Mutating a nanobody against a DUF7448 domain-containing protein

The nanobody in this post covers a patch of a DUF7448 domain-containing protein made of a helical stretch, the edge of a strand and several loops. The surface is rich in aspartate and glutamate, with aromatic side chains and cysteines set among them. Every structure and outcome here is computed rather than measured, with effects on binding predicted by evaluating modelled interfaces.

Target sequence: MKYAEDYSWRIHGGRDVIMSSLVGHTIVAIDTDDAKRNIWFTLEGGEILRMFHDQDCCESVYIESIVGNLTDLLGTPLLVAEVVSWADGQDGVPPPILPRRESWMDDEDYADHCTYAVESYRWTFYKFATIRGYVDIRWYGTSNGYYGEGVDLRHINIDEEEGED

Starting nanobody: QVQLVESGGGLVQAGGSLRLSCAASRSVVILLRIGWYRQAPGKQRELVADISFRGSTNYADSVKGRFTIARDNAKNTAYLQMNSLKPEDTAVYYCNAKPLYAPLEDLWGQGTQVTVSS

The two are predicted to dock like this:
């Protein structure tokens, strides 16, 4: 695998993986959380990759949908590993998702919620394929315009491998 | 994390006044509704008053005409003016706020004691 060439990983835990360098690697396990905020990939060599948003204050970033079957990625080399992302105002950005109306909201509360919830948003699609199938992991993020909405894929047990010497 | 900072509680004689304040610890967060709940010993927590982002207010029947809620969106702060206080108003008062960025849970203050003596 190849990694981003900065030192931020020593502070934030794990190392940002260059997506194209995953081609030819084999995933042997995939784990998710109920909150839809993480996916962990275990590679055949023992590397653990975490796909997530590093949460701050005032943003919401989550897995909106997974198209395809994640088990199709297991046990055979990756043929495709790509990421594409769009923010509000960019050409080709998919439409924003309006928030659900909560039971405590009157019409004015909901109108204000909808106005501010789409003020700043980002879609990030992680696209994987093997000979068994194609999977598209679709992340959606919103904020007040001052916080990050991006998604990282990091090799999180690389520090344990640094103890190798 | 955004925290709510409460102030203004204390001991007051019946017929007196107190003003509660509730401020978000971060000024850039948007709070759709801010309000107060209260809980007396052995009783369930009940809504006292809340105020929408645009200033629409709700009051419990027991406090209408005596309590006034207001907010200052520039300071991310709400105020509860409590006039003509009665011993029945004695409780711990909790600030509650509903932040814009779901799925965040409601924010709760730690509570401030209001005691109204006869």
């Amino acid at each position: 695998m190849k990694y981003a060439e900065d030192y931020s990983w020593r502070i934030h835990g794990g190392r940002d993986v260059i997506m194209s360098s995953l081609v030819g690697h084999t995933i042997v396990a995939i784990d998710t959380d109920d909150a839809k905020r993480n996916i962990w990939f275990t590679l055949e060599g023992g590397e653990i990759l975490r796909m997530f948003h590093d949460q701050d204050c005032c943003e919401s970033v989550y897995i909106e949908s997974i198209v395809g079957n994640l088990t199709d990625l297991l046990g055979t080399p990756l043929l495709v590993a790509e990421v594409v992302s769009w923010a509000d105002g960019q050409d080709g950005v998919p439409p924003p998702i309006l928030p659900r109306r909560e039971s405590w909201m009157d019409d004015e509360d909901y109108a204000d919620h909808c106005t501010y919830a789409v003020e700043s948003y980002r879609w990030t699609f992680y696209k994987f394929a093997t000979i068994r199938g194609y999977v598209d992991i679709r992340w959606y993020g919103t904020s007040n315009g001052y916080y990050g909405e991006g998604v990282d894929l990091r090799h999180i047990n690389i520090d344990e491998e640094e103890g190798e010497d | 994390q955004v925290q709510l900072v409460e102030s203004g509680g204390g001991l007051v004689q019946a017929g007196g006044s107190l003003r509660l304040s509730c401020a978000a610890s971060r000024s850039v967060v948007i709070l759709l509704r801010i309000g107060w709940y209260r809980q007396a010993p052995g009783k369930q927590r009940e809504l006292v008053a809340d105020i929408s982002f645009r200033g629409s207010t709700n009051y419990a029947d027991s406090v209408k005409g005596r309590f006034t809620i207001a907010r200052d969106n520039a300071k991310n702060t709400a105020y509860l003016q409590m006039n003509s206080l009665k011993p029945e108003d004695t409780a711990v008062y909790y600030c509650n706020a509903k932040p814009l960025y779901a799925p965040l849970e409601d924010l709760w203050g730690q509570g401030t004691q209001v005691t109204v003596s006869s």

Residues are numbered sequentially along each chain, not by an antibody scheme. Mutations are always in the binder, mostly in or around its binding loops, CDR1 to CDR3. Each trial builds on the best design so far and is compared with it.

Trial 1. Does mutating leucine 32 to tyrosine improve affinity for the target? Result: No, predicted affinity drops. In CDR1, the leucine rests against the target's Trp104, Asp112 and His113. The tyrosine variant cannot be placed with confidence, perhaps because a rigid ring is too bulky for this spot.

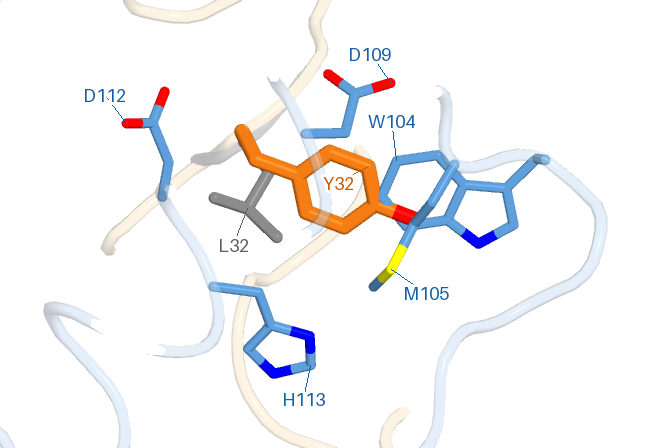
Leucine 32 to tyrosine, with the old side chain in gray, the new one in orange, and target residues including Trp104, Asp112 and His113 in blue. Here and below, any dashes link polar atoms that lie close in one sampled model; the discussion ignores those that don't recur across predictions.

Trial 2. Do phenylalanine 53 to asparagine and alanine 102 to histidine improve complementarity at the interface? Result: No, predicted binding is essentially unchanged. In CDR2, the phenylalanine lies against the target's Tyr116, whereas asparagine only grazes Tyr116 and Asp112. In CDR3, histidine keeps alanine's hydrogen bond to the target's Ser60, which uses the binder's backbone. The binder's Ser56 loses its hydrogen bond to the target's Glu108. Neither mutation is kept.

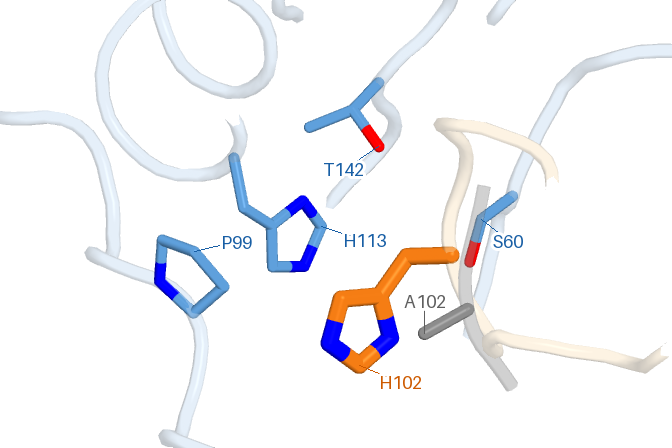
Alanine 102 to histidine, with the target's Ser60, Pro99, His113 and Thr142.

Trial 3. After serine 56 to lysine and lysine 98 to aspartate, does the binder attach better? Result: No, it is predicted to attach less well. The CDR2 serine hydrogen-bonds to the target's Glu108, and the CDR3 lysine leans on the target's Trp104. With both replaced, the binding mode is uncertain, and this trial cannot separate their effects.

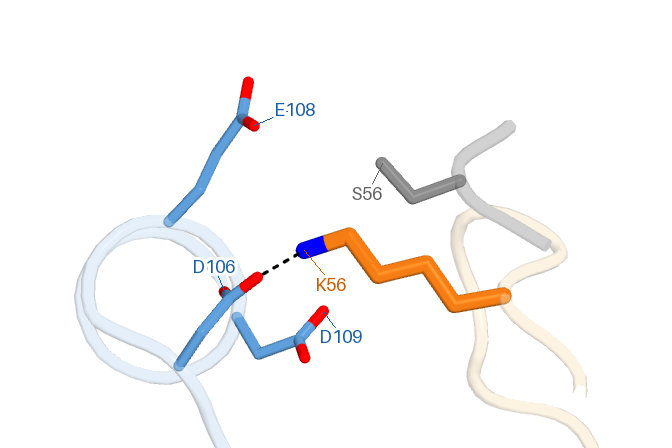
Serine 56 to lysine, with the target's Asp106, Glu108 and Asp109.

Trial 4. Does serine 56 to threonine raise affinity? Result: No, computed affinity holds steady. Threonine also carries a hydroxyl and makes the same hydrogen bond to the target's Glu108. Its extra methyl group seems to add nothing, so serine stays.

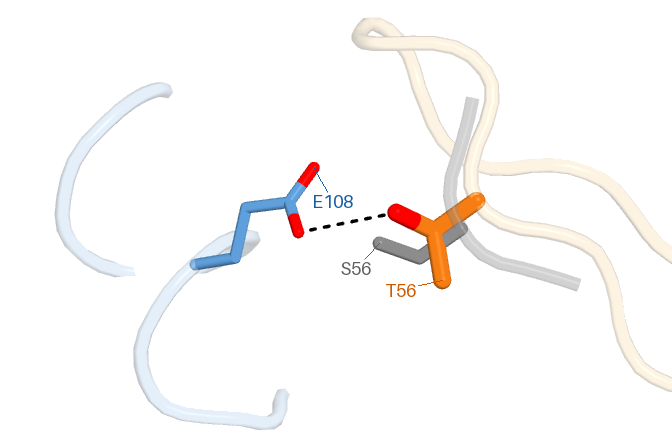
Serine 56 to threonine, with the target's Glu108.

Trial 5. Does valine 28 to glycine make for a better fit? Result: Yes, modelled binding improves. This CDR1 valine touches the target's Tyr147 and hydrogen-bonds through its backbone to the target's Asn144. Glycine keeps the bond and gives up the side-chain contact. The contacts alone don't explain the gain, though a more flexible backbone may let the loop settle more easily. Gly28 is carried forward.

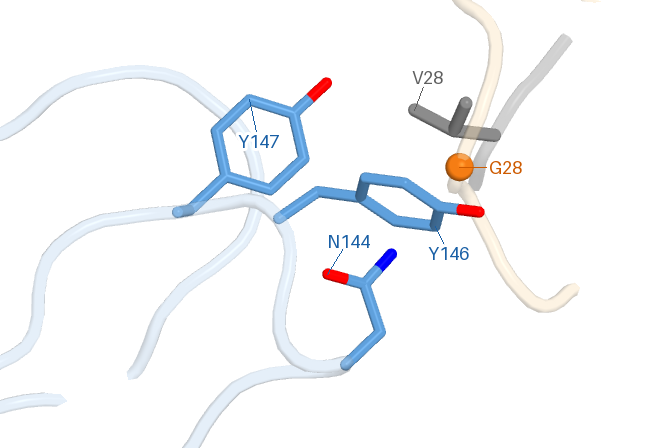
Valine 28 to glycine, with the target's Asn144, Tyr146 and Tyr147.

Trial 6. With leucine 104 changed to glycine, does the binder hold on more tightly? Result: Yes, it is predicted to attach far better. This CDR3 leucine has no lasting contact with the target, and glycine only brushes the target's Glu102. The larger changes are next door: the binder's Pro103 now meets Glu102 and forms a backbone hydrogen bond to the target's Trp104, while the binder's Leu100 reaches the target's Ala117. In exchange, the binder loses Arg54's salt bridge to the target's Glu108, Leu100's backbone bond to its His113 and Tyr101's contact with its Ser143. Removing the bulky leucine probably lets CDR3 seat itself differently. Gly104 is kept.

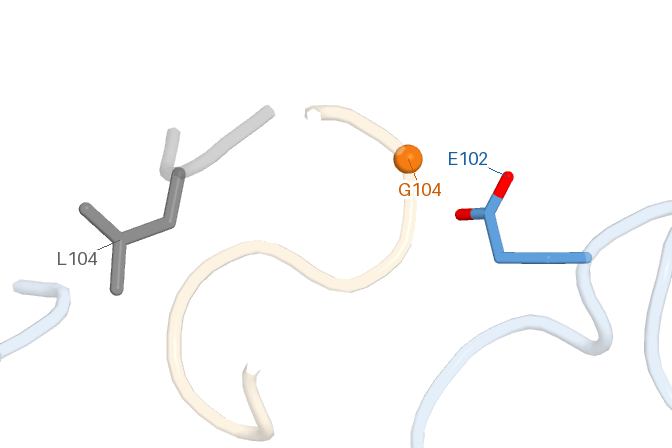
Leucine 104 to glycine, with the target's Glu102.

Trial 7. Do arginine 54 to tryptophan and serine 56 to tyrosine improve affinity? Result: No, predicted affinity drops sharply. The arginine lies along the target's Glu108 and Asp112, forming a salt bridge with the latter, and the serine hydrogen-bonds to Glu108. The variant has no reliable placement. Large, uncharged rings in CDR2 are plausibly a poor match for this acidic helix, though either mutation could be responsible.

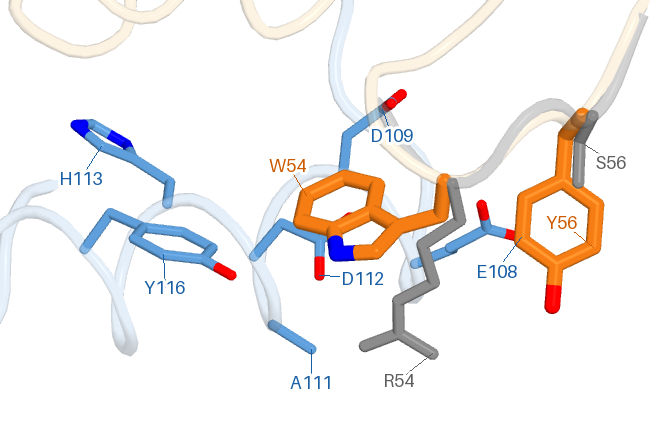
Arginine 54 to tryptophan and serine 56 to tyrosine, with target residues including Glu108, Asp112 and Tyr116.

Trial 8. Do arginine 33 to glycine and tyrosine 101 to aspartate improve complementarity? Result: No, computed binding is much worse. The CDR1 arginine rests on the target's Trp104 and pairs with its Asp106 and Asp109, while the CDR3 tyrosine covers the target's Cys58. No convincing complex emerges for the variant. Losing a positive charge and adding a negative one could each hurt on so acidic a surface.

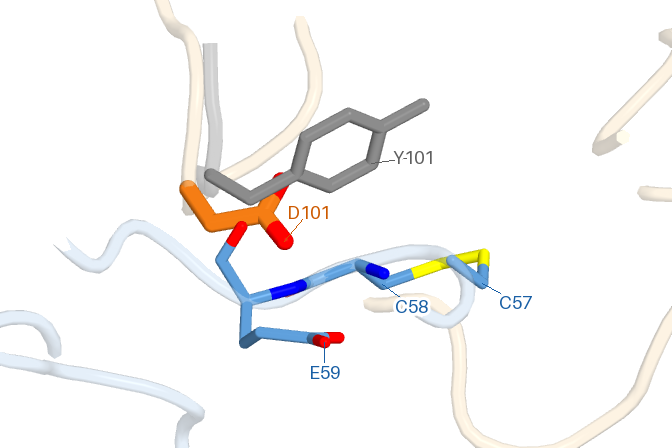
Tyrosine 101 to aspartate, with the target's Cys57, Cys58 and Glu59.

Trial 9. After serine 52 to arginine, does the binder attach better than before? Result: No, the prediction is about as before. This CDR2 serine hydrogen-bonds to the target's Glu108. Arginine instead lies against Glu108 and Asp109 and forms salt bridges with the target's Asp106 and Asp109. The binder's Leu32 gains contact with the target's Asp112, while its Arg54 stops packing against Glu108. The new charge may be redundant, since the binder's Arg33 already serves those aspartates. Serine stays.

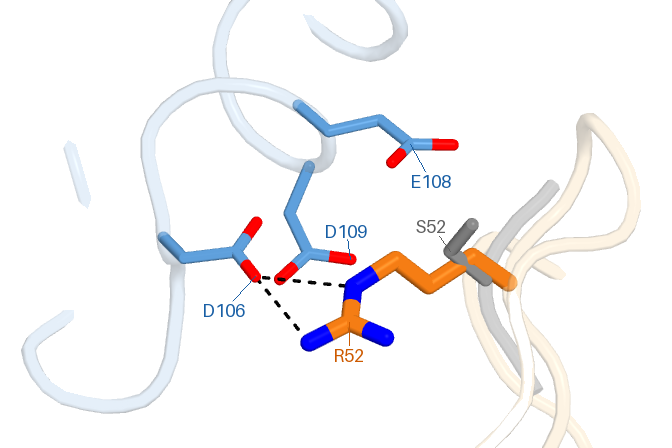
Serine 52 to arginine, with the target's Asp106, Glu108 and Asp109.

Trial 10. Does arginine 26 to glutamate strengthen affinity? Result: No, modelled affinity falls. The CDR1 arginine forms a salt bridge with the target's Asp56 and touches its Cys57. Glutamate keeps the cysteine contact and hydrogen-bonds to the target's Tyr147, but the salt bridge goes, as does the backbone bond from the binder's Ser27 to Tyr147. Reversing the charge near Asp56 likely costs more than the new bond returns.

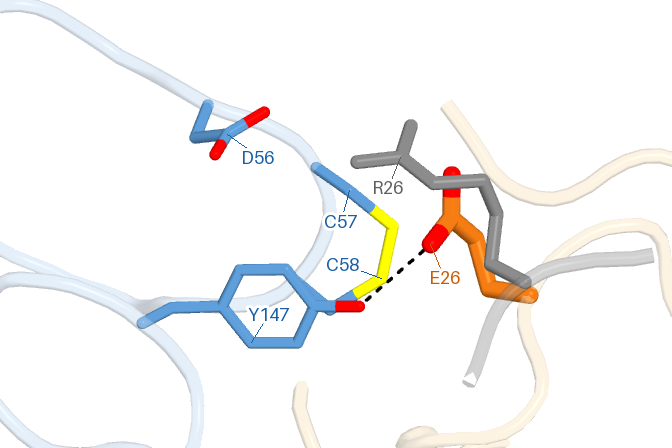
Arginine 26 to glutamate, with the target's Asp56, Cys57, Cys58 and Tyr147.

Trial 11. Do phenylalanine 53 to valine and tyrosine 101 to tryptophan improve the fit? Result: Yes, predicted binding improves. Valine keeps phenylalanine's contact with the target's Tyr116 and adds its Asp112, and tryptophan takes tyrosine's place on the target's Cys58. The binder's Arg54 regains its salt bridge to the target's Glu108, though it no longer packs against Asp112, and the binder's Leu100 loses touch with the target's His113 and Ala117. A compact side chain by the helix or a broader ring on the cysteine could be helping. Both mutations are carried forward.

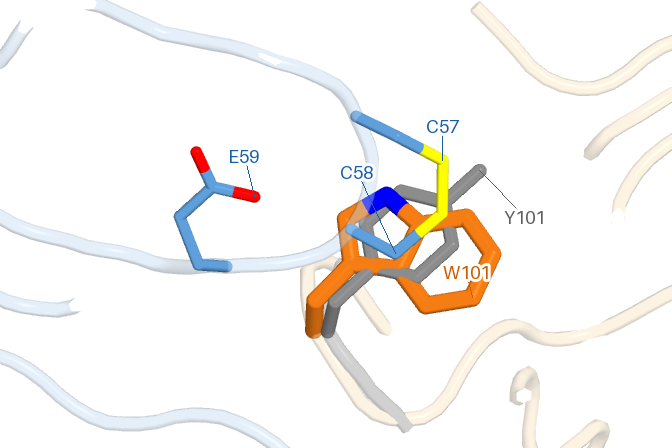
Tyrosine 101 to tryptophan, with the target's Cys57, Cys58 and Glu59.

Trial 12. With arginine 54 changed to leucine, does the binder attach more firmly? Result: No, it is expected to attach far less well. The arginine bridges the target's Glu108 and Asp112. Leucine has no charge to offer them, which probably explains why the variant cannot be positioned reliably.

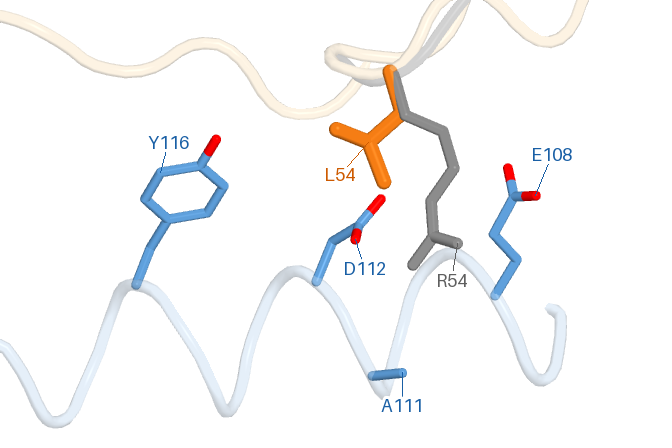
Arginine 54 to leucine, with the target's Glu108, Ala111, Asp112 and Tyr116.

Trial 13. Does glycine 104 to serine improve affinity? Result: No, predicted affinity is steady. Like glycine, serine only skims the target's Glu102. This suggests that the earlier gain came from removing leucine more than from anything unique to glycine. Gly104 remains.

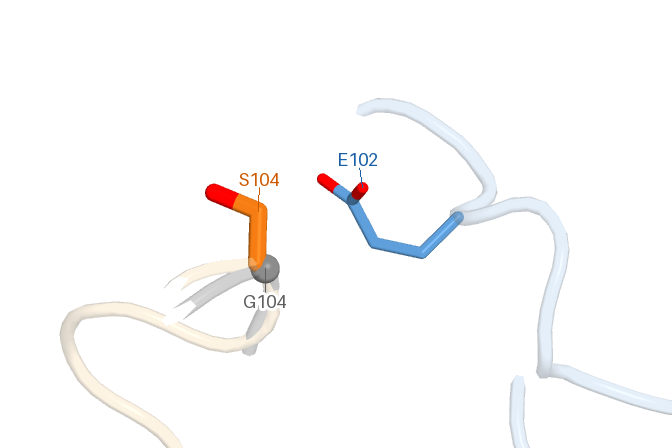
Glycine 104 to serine, with the target's Glu102.

Trial 14. Does glycine 104 to aspartate improve complementarity? Result: No, computed binding hardly changes. Where glycine makes only glancing contact, aspartate puts a negative charge near the target's Glu102, with no evident penalty. The position may be exposed enough for water to soften the repulsion. Glycine is retained.

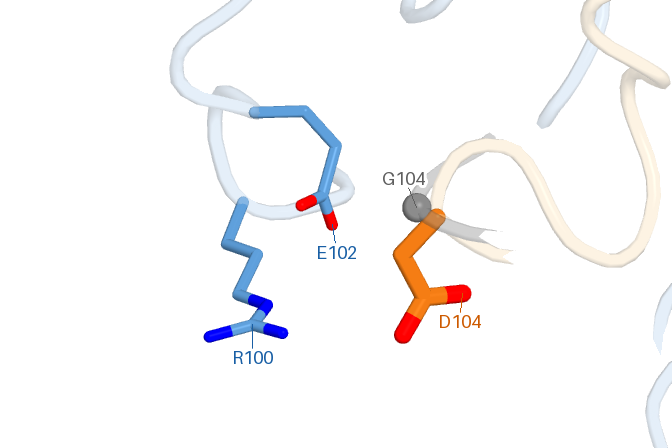
Glycine 104 to aspartate, with the target's Arg100 and Glu102.

Trial 15. After serine 27 to aspartate and serine 52 to leucine, does the binder attach better? Result: No, it is predicted to attach much less well. In CDR1, aspartate keeps serine's backbone bond to the target's Tyr147 and adds contact with its Tyr146. In CDR2, leucine touches the target's Glu108 but cannot hydrogen-bond to it as serine does. The added negative charge or a greasy side chain among acids could be the cause, but the contacts do little to explain so large a loss.

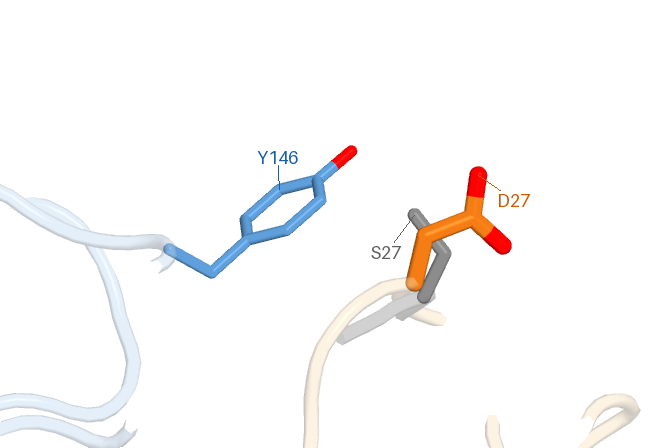
Serine 27 to aspartate, with the target's Tyr146.

Trial 16. Does lysine 98 to aspartate, on its own, improve affinity? Result: No, modelled affinity drops steeply. Aspartate still touches the target's Trp104, as lysine does, and even hydrogen-bonds to it. However, the binder's Arg33 loses its packing and salt bridge with the target's Asp109, and its Ser52 no longer bonds to the target's Glu108. The charge reversal appears to unsettle the surrounding polar network, and may also have contributed to the loss in trial 3.

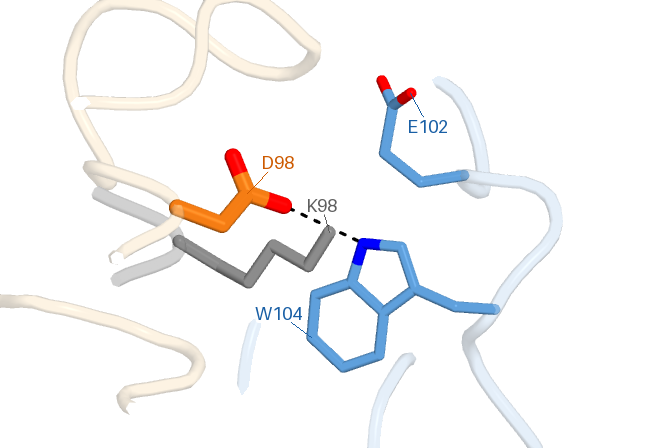
Lysine 98 to aspartate, with the target's Glu102 and Trp104.

Trial 17. Does leucine 32 to phenylalanine give a better fit? Result: No, predicted binding worsens greatly. Leucine nestles against the target's Trp104 and His113, but phenylalanine finds no stable contact and the binder shifts. Its Gln1 now makes a backbone bond with the target's Asp56, and its Leu31 meets the target's Tyr116 and Asn144. Meanwhile, the binder's Ser27 and Gly28 lose their backbone bonds to the target's Tyr147 and Asn144, and its Ile30 leaves Tyr116. As with tyrosine, the ring seems not to fit.

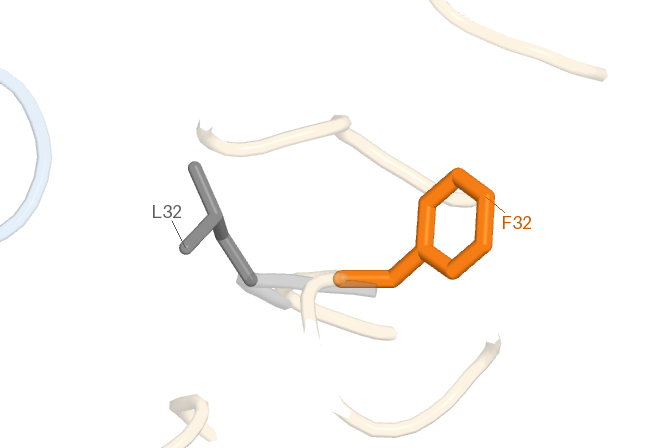
Leucine 32 to phenylalanine, with no target residue close enough to be drawn.

Trial 18. With arginine 54 changed to valine, does the binder attach better? Result: No, computed attachment is far weaker. Valine is too short and nonpolar to reproduce arginine's salt bridges to the target's Glu108 and Asp112, and the variant's position on the target is uncertain. Every replacement tried here removes the positive charge, which points to that charge as the likely requirement.

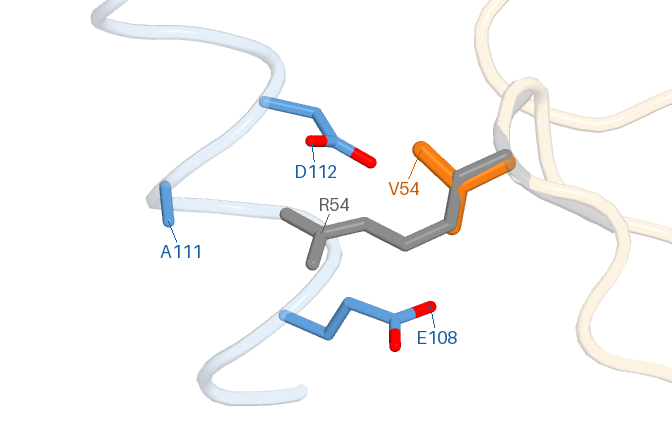
Arginine 54 to valine, with the target's Glu108, Ala111 and Asp112.

The best design overall comes from trial 11 and carries valine 28 to glycine, phenylalanine 53 to valine, tyrosine 101 to tryptophan and leucine 104 to glycine. It is predicted to bind far better than the starting nanobody, with moderate confidence in the modelled interface.

Final nanobody: QVQLVESGGGLVQAGGSLRLSCAASRSGVILLRIGWYRQAPGKQRELVADISVRGSTNYADSVKGRFTIARDNAKNTAYLQMNSLKPEDTAVYYCNAKPLWAPGEDLWGQGTQVTVSS

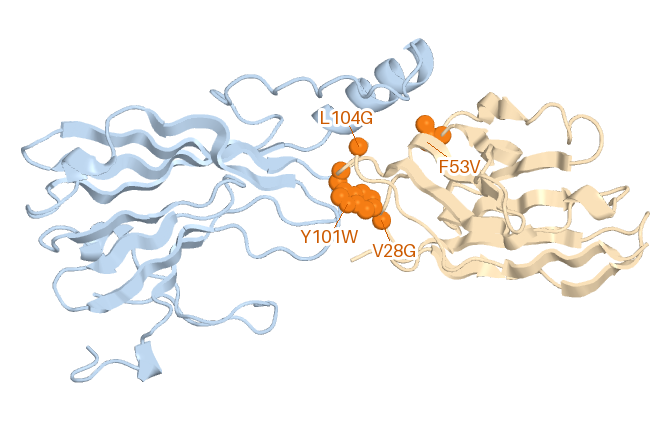
The whole final complex, with the target in pale blue, the binder in pale orange and the side chains that differ from the start as orange spheres.

So what does this target want? The predictions favor positive charge facing its acids: the binder's Arg54 at the target's Glu108 and Asp112, Arg26 at its Asp56, and Lys98 beside its Trp104. The binder's Arg33 pairs with the target's Asp106 and Asp109, though it is never mutated alone. Small hydroxyl side chains at binder positions 52 and 56 suit the target's Glu108, and an extra arginine at 52 brings no predicted gain.

For packing and shape, the predictions favor leucine at binder position 32, against the target's Trp104 and His113, and the combination of Val53 on the target's Tyr116 with Trp101 on its Cys58. They also favor glycine at binder position 28 and a small residue at 104, where glycine, serine and aspartate do about equally well. The things to avoid in the binder are aromatic rings at 32, hydrophobic replacements at 54, negative charge at 26 or 98, and a bulky leucine at 104.